# Design review: a minibinder against CTP synthase

The starting design was a 64-residue minibinder modelled against glutamine-hydrolyzing CTP synthase from Acidobacteriota.

Target sequence: MKELWLLGDRDVRFMTHRALDAVIAQMPGNIRARWVGTDSREVARSADADGVWVVPGTPYRDNEAVYRAIERARVAGQPFLGTCGGFQYAVVEFARHVAGISDAAHAESEPDALKAVISQLPCSLVGQKRTIAVTPGTRLHRICGAAPFVGFHWCNFGVSPSFVDRLTEHGLVVSARADDAGVEAVELPGHPFYLATLFQPQVGSLDGEPLHPIIAEFVAAI

Starting binder sequence: DLASEFFRAANAIRRAISEIMFELQFGPDDDGDDDDDEALEILRALNTFLNQLNRAMKEFLKEQ

A model of the two together, with the target as the first chain:
Amino acid sequence: MKELWLLGDRDVRFMTHRALDAVIAQMPGNIRARWVGTDSREVARSADADGVWVVPGTPYRDNEAVYRAIERARVAGQPFLGTCGGFQYAVVEFARHVAGISDAAHAESEPDALKAVISQLPCSLVGQKRTIAVTPGTRLHRICGAAPFVGFHWCNFGVSPSFVDRLTEHGLVVSARADDAGVEAVELPGHPFYLATLFQPQVGSLDGEPLHPIIAEFVAAI
Amino acid sequence: DLASEFFRAANAIRRAISEIMFELQFGPDDDGDDDDDEALEILRALNTFLNQLNRAMKEFLKEQ
């Protein structure tokens, strides 16, 4: 039995979280997927899970616990998926600990920060769909194929364009782009599975669609 | 300080707008049809305005 953590602060008022409940119901019989709240004492032991998915819903009740869980997954080679807020926090963690931007911040939780690598989008993508263009030669390209696809968003924050070059110079691969947010997915090619997307691939599960290919491949890597 | 309060207030309003949009678009007891599209467009525009306002305020407060 493999343990998959959905790290986030479950709130059934949000359709995107109800979609994650539907994803849990679609897990293969060898996967035990469960919610872990960001303020749970368990989060310190996140490396014991077989995979960690940092799910939407910012700000988290314990933001620092989320950053530490992402760091543990990156360093240990633990399969990691980040979506929406999970993407945003993954970029901040990488910026701080790999790209040498120790004061890198998320503008939602640190609105005055000088180095907001995650900053307000020029237009809101709450409830918005965009066409996602996938970068050839990436894991995301192998998962989803060459054709662009539609991505669903519920966000006001994304990667600041002024930091992209520094992130990529230190090994963060931008594997998808779209209008408005720019960077839509990032990955670490030397890691067994490290992928984060700004768009939310789980939403189709609420309508009974099969697991999104991104989620299916993440689960297969556990 | 006052700048920090401004940004925190803008973020709180943006979150509230997004929660209202959830209720209008996906609420369990709502009609679920498209007659709320005008309200959703207005609320989305308000979120965009607040994003742009935060960006403009940061430019104004850049160190001299």

The binder met a surface made largely of loops with two helices. Helix 1 ran from the target's Pro111 and Asp112 to its Met15 and Trp154, while helix 2 followed the target's stretch from Gln120 to Gln128.

All structures and binding outcomes here were computed, and none was measured. Each variant was compared with the template, the best design up to that point.

## Both ends of helix 1

F7L replaced a binder phenylalanine that lay against the target's Pro111 and Asp112. Once it was made, the predicted interaction was greatly strengthened, and the variant became the template. Leucine kept the same partners, while binder Asn51 moved its hydrogen bond with target Asn156 to that residue's backbone. The contacts hardly explained so large a gain, though a smaller side chain may have fitted the loop more easily.

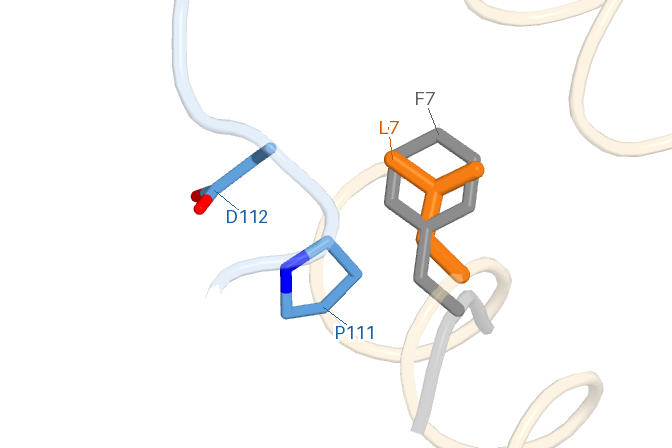
F7L beside target Pro111 and Asp112, with the old side chain gray, the new one orange and target residues blue. Dashes in these pictures mark polar contacts in a single prediction; only those that persist from model to model count as bonds in the text.

F26M changed a binder residue that packed on target Met15 and Trp154 and hydrogen-bonded through its backbone to target Arg18. The modelled complex showed impaired binding, and the change was dropped. Methionine retained only Met15, suggesting that a ring was better suited to reaching Trp154.

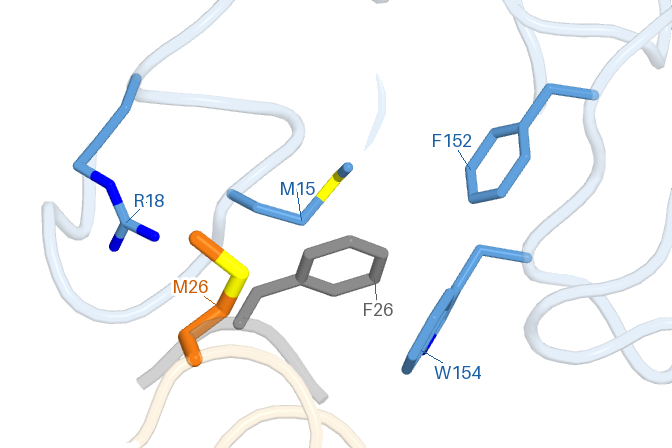
F26M with target Met15, Arg18 and Trp154.

## Helix 2 and the rim of helix 1

E19D+Q52N shortened binder Glu19, which grazed target Phe14, and Gln52, which hydrogen-bonded to the backbone of target Pro122. The pair was estimated to diminish binding and was not kept. Asp19 remained marginal, and Asn52 lost the bond, although binder Ser18 gained one to target Trp154. Shorter reach at 52 was a plausible cause, but neither change was tested alone.

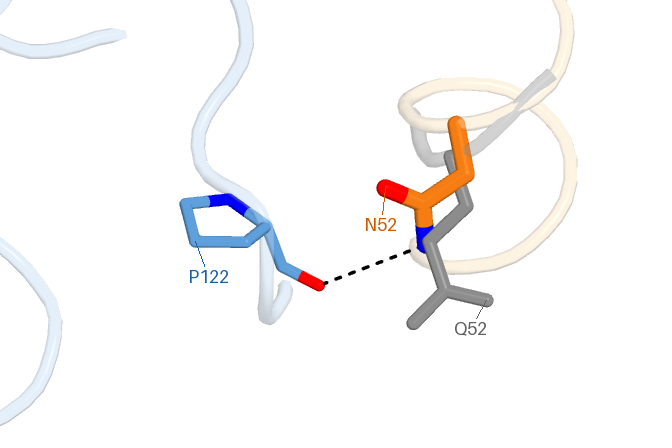
Q52N beside target Pro122.

R55V removed a binder arginine that packed on target Gln120 and Pro122 and hydrogen-bonded to the Gln120 backbone. Predicted affinity fell sharply, so the arginine stayed. Valine scarcely reached Gln120, and binder Lys58 also lost a hydrogen bond to it, despite new packing between binder Asn47 and target Ser124. The site seemed to need a long side chain able to donate a hydrogen bond.

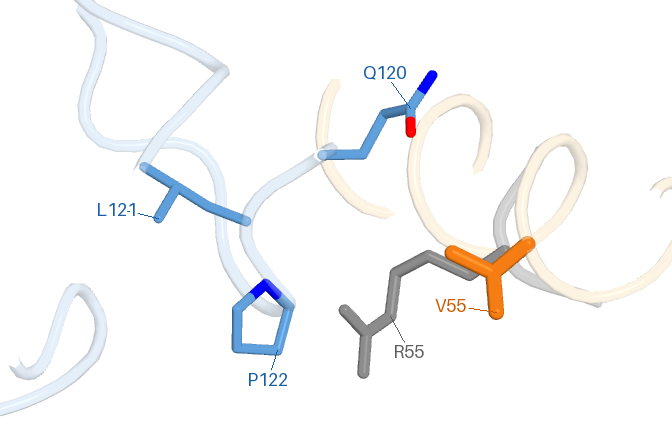
R55V with target Gln120, Leu121 and Pro122.

N47L replaced a binder asparagine resting on target Asn156. The variant appeared to be a stronger binder in the model and became the template. Leucine packed on target Ser124 and Val126 instead, while binder Arg14 gained contact with target Phe157 and binder Asn51 with target Leu121. A nonpolar side chain probably suited the surface of Val126 better than an amide.

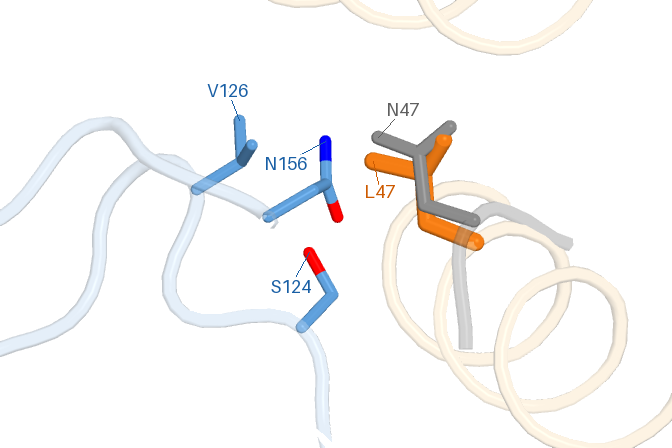
N47L among target Ser124, Val126 and Asn156.

## Around Trp154 and Gln120

F22H+N54S changed binder Phe22, which packed on target Phe14, Met15 and Trp154, and Asn54, which lay against target Gln120. The pair was predicted to help binding, and both were carried forward. Histidine kept that packing and added a hydrogen bond to the Met15 backbone, while serine still touched Gln120. Binder Arg15 gained a salt bridge to target Glu108, though binder Asn51 lost target Leu121 and binder Lys58 lost a bond to the target's Pro111 backbone. A ring that also hydrogen-bonds may have helped, but the credit could not be divided.

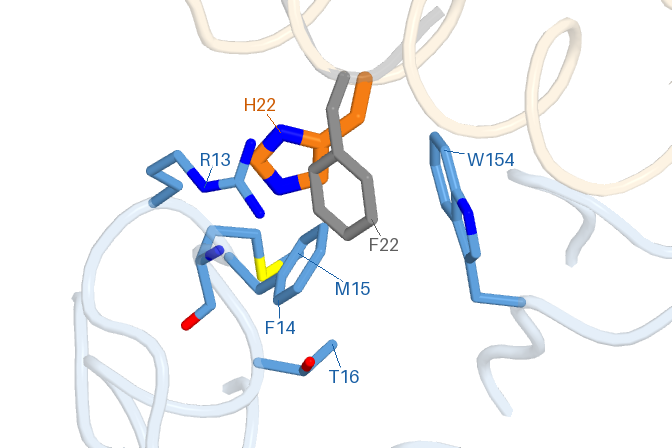
F22H with target Phe14, Met15 and Trp154.

S18F put a large ring in place of a binder serine hydrogen-bonded to target Trp154. With it, the computed interaction was undermined, and serine was retained. Phenylalanine packed on target Val126 and Trp154, but its neighbours rearranged. Binder His22 switched its hydrogen bond from the Met15 backbone to Trp154, and Gln25 took over from Met21 in packing on Trp154. Binder Glu23 gained a salt bridge to target Arg13, while binder Arg15 lost its own. The ring probably crowded an already occupied patch.

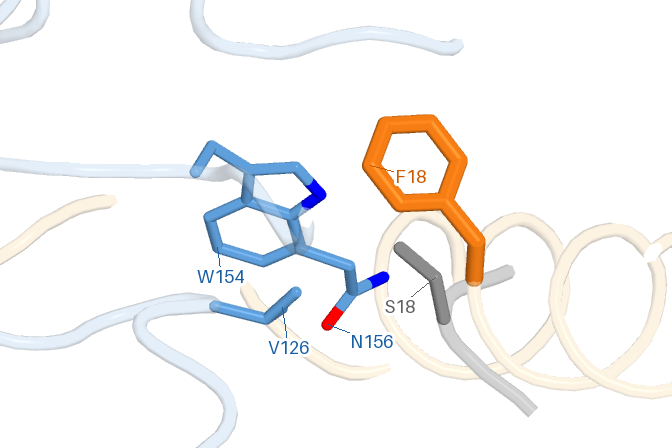
S18F with target Val126, Trp154 and Asn156.

R14Q+K58R altered binder Arg14, which packed on target Asn156 and Phe157, and Lys58, which hydrogen-bonded to target Gln120. Predicted binding was severely impaired, and the template stood. The variant could not be placed reliably on the target, so its contacts were unknown, and this result alone could not implicate either change.

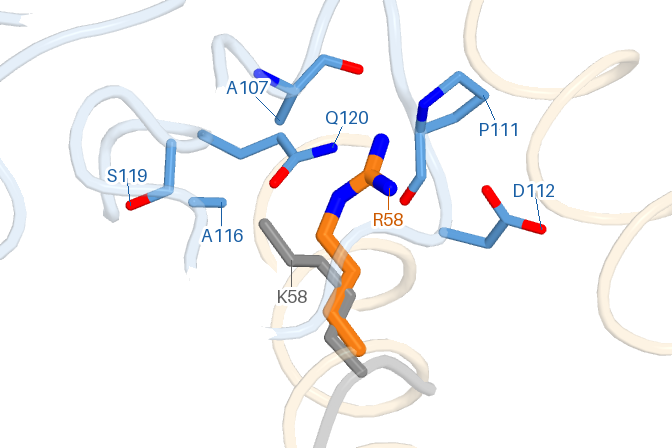
K58R near target Pro111, Asp112 and Gln120, with the variant laid onto the template's pose.

## The edges of the interface

F26Y added a hydroxyl to the binder ring lying on target Met15 and Trp154. It was estimated to leave binding about the same and was not adopted. Tyrosine kept both contacts, supporting the idea that the ring was what methionine had lacked.

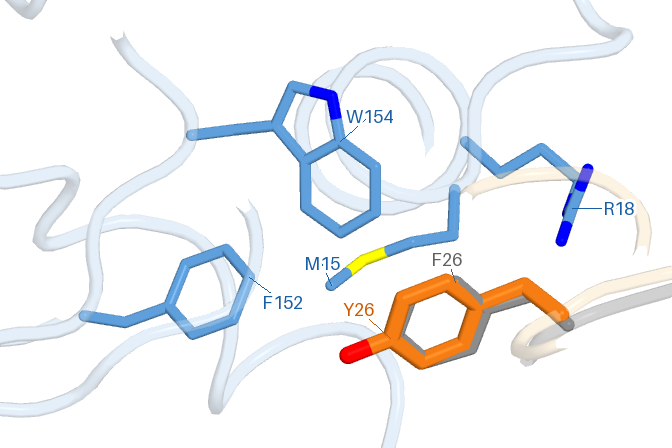
F26Y with target Met15, Arg18 and Trp154.

S4R replaced a binder serine that touched and hydrogen-bonded to target Asp112. Expected affinity held roughly steady, and serine stayed. Arginine packed there and formed a salt bridge, which may have been worth no more than the original bond at this peripheral site.

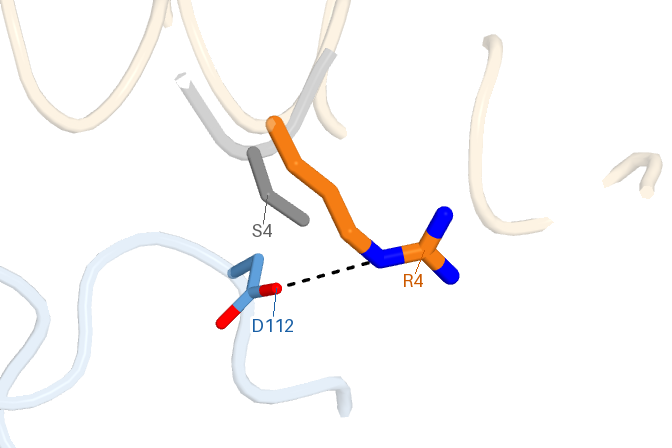
S4R beside target Asp112.

Q52R lengthened the binder side chain bonded to the backbone of target Pro122. The modelled variant seemed no different as a binder and was set aside. Arginine preserved the bond, suggesting that reach mattered more than charge.

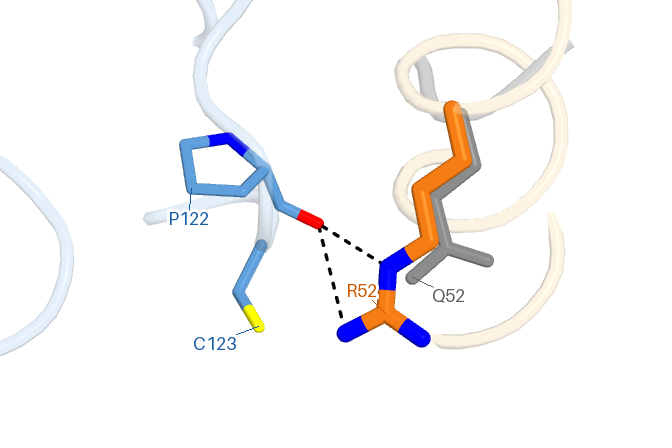
Q52R with target Pro122 and Cys123.

## Helix 1 at Asn156 and Pro111

R14H changed only the binder arginine lying on target Asn156 and Phe157. It was predicted to hinder binding greatly and was rejected. Histidine found no stable partner, and the binder shifted, losing its Arg15 salt bridge and the contacts of its Ser18 and Met21 with target Trp154. Arginine's long side chain apparently held helix 1 in place, which could also explain the R14Q+K58R result.

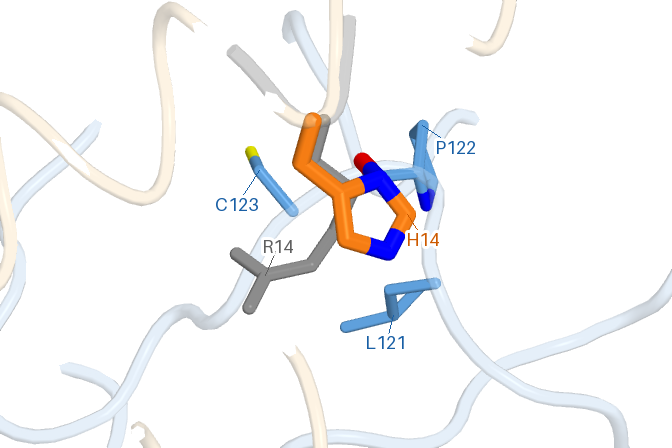
R14H with target Leu121, Pro122 and Cys123, with the old binder laid onto the new pose.

L7M exchanged the binder leucine, by then packed on target Pro111 alone. The predicted interaction was essentially preserved, and leucine stayed. Methionine made the same contact, consistent with a preference for nonpolar side chains without a ring.

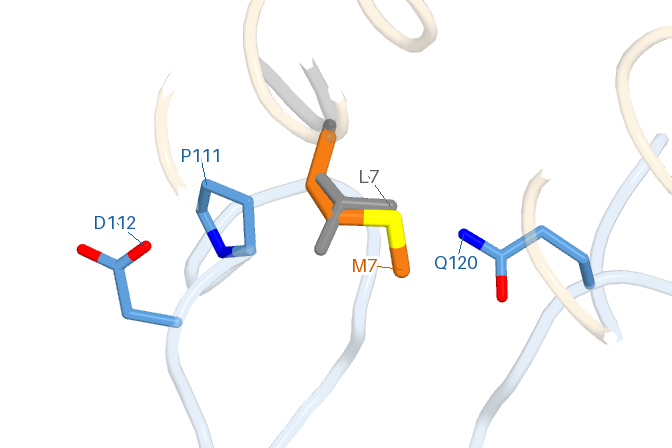
L7M near target Pro111, Asp112 and Gln120.

## Flanking arginines

R44Q removed the charge from a binder residue packed on target Gln128. The modelled complex showed little change in binding, so the template stood. Glutamine kept that packing and added a hydrogen bond to the backbone of target Ser124. The charge appeared dispensable.

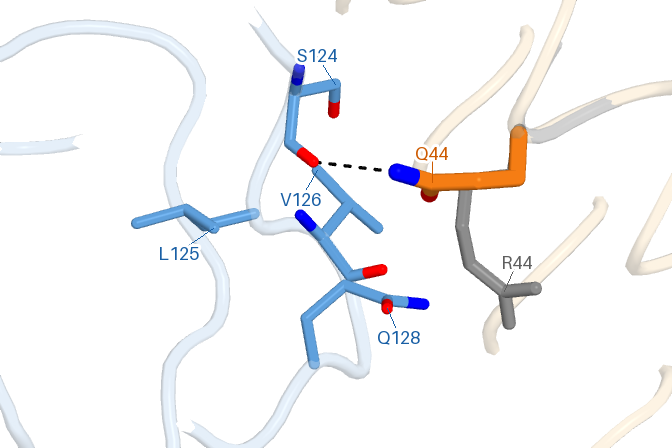
R44Q with target Ser124, Val126 and Gln128.

R15Q replaced a binder arginine that packed on target Pro59 and formed a salt bridge with target Glu108. Estimated binding barely moved, and the change was not kept. Glutamine only brushed target Thr58 and Glu108, so the salt bridge probably contributed little and was unlikely to explain the gain from F22H+N54S.

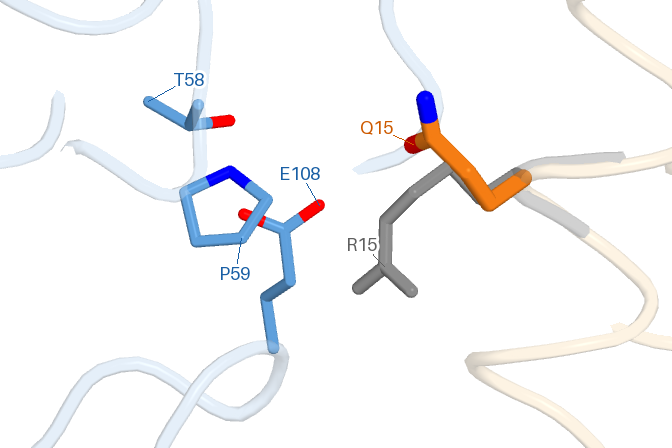
R15Q with target Thr58, Pro59 and Glu108.

## What the target wants

The best design carried F7L+F22H+N47L+N54S. It was predicted to bind far better than the start, with a confidently modelled interface.

Final binder sequence: DLASEFLRAANAIRRAISEIMHELQFGPDDDGDDDDDEALEILRALLTFLNQLSRAMKEFLKEQ

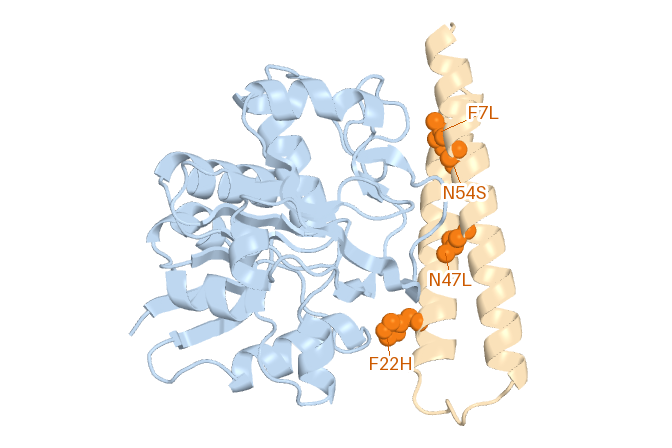
The final complex, with the target pale blue, the binder pale orange and the side chains that differ from the start as orange spheres.

The predictions favored keeping binder Arg14 against target Asn156 and Phe157, and binder Arg55 against target Gln120 and Pro122. They favored leucine or methionine at binder position 7, by target Pro111, and leucine at 47, by target Val126. Around target Trp154, they preferred a small polar residue at 18 and an aromatic ring at 26. His22 and Ser54 were supported only as a pair. Binder Asn11, Thr48 and Asn51 bonded to the target's backbone, but were never varied.

Either glutamine or arginine served at binder position 52, and positions 4, 15 and 44 tolerated a change of charge without predicted benefit. The predictions argued against replacing Arg14 or Arg55 with shorter side chains, adding bulk at 18, removing the ring at 26 or restoring one at 7.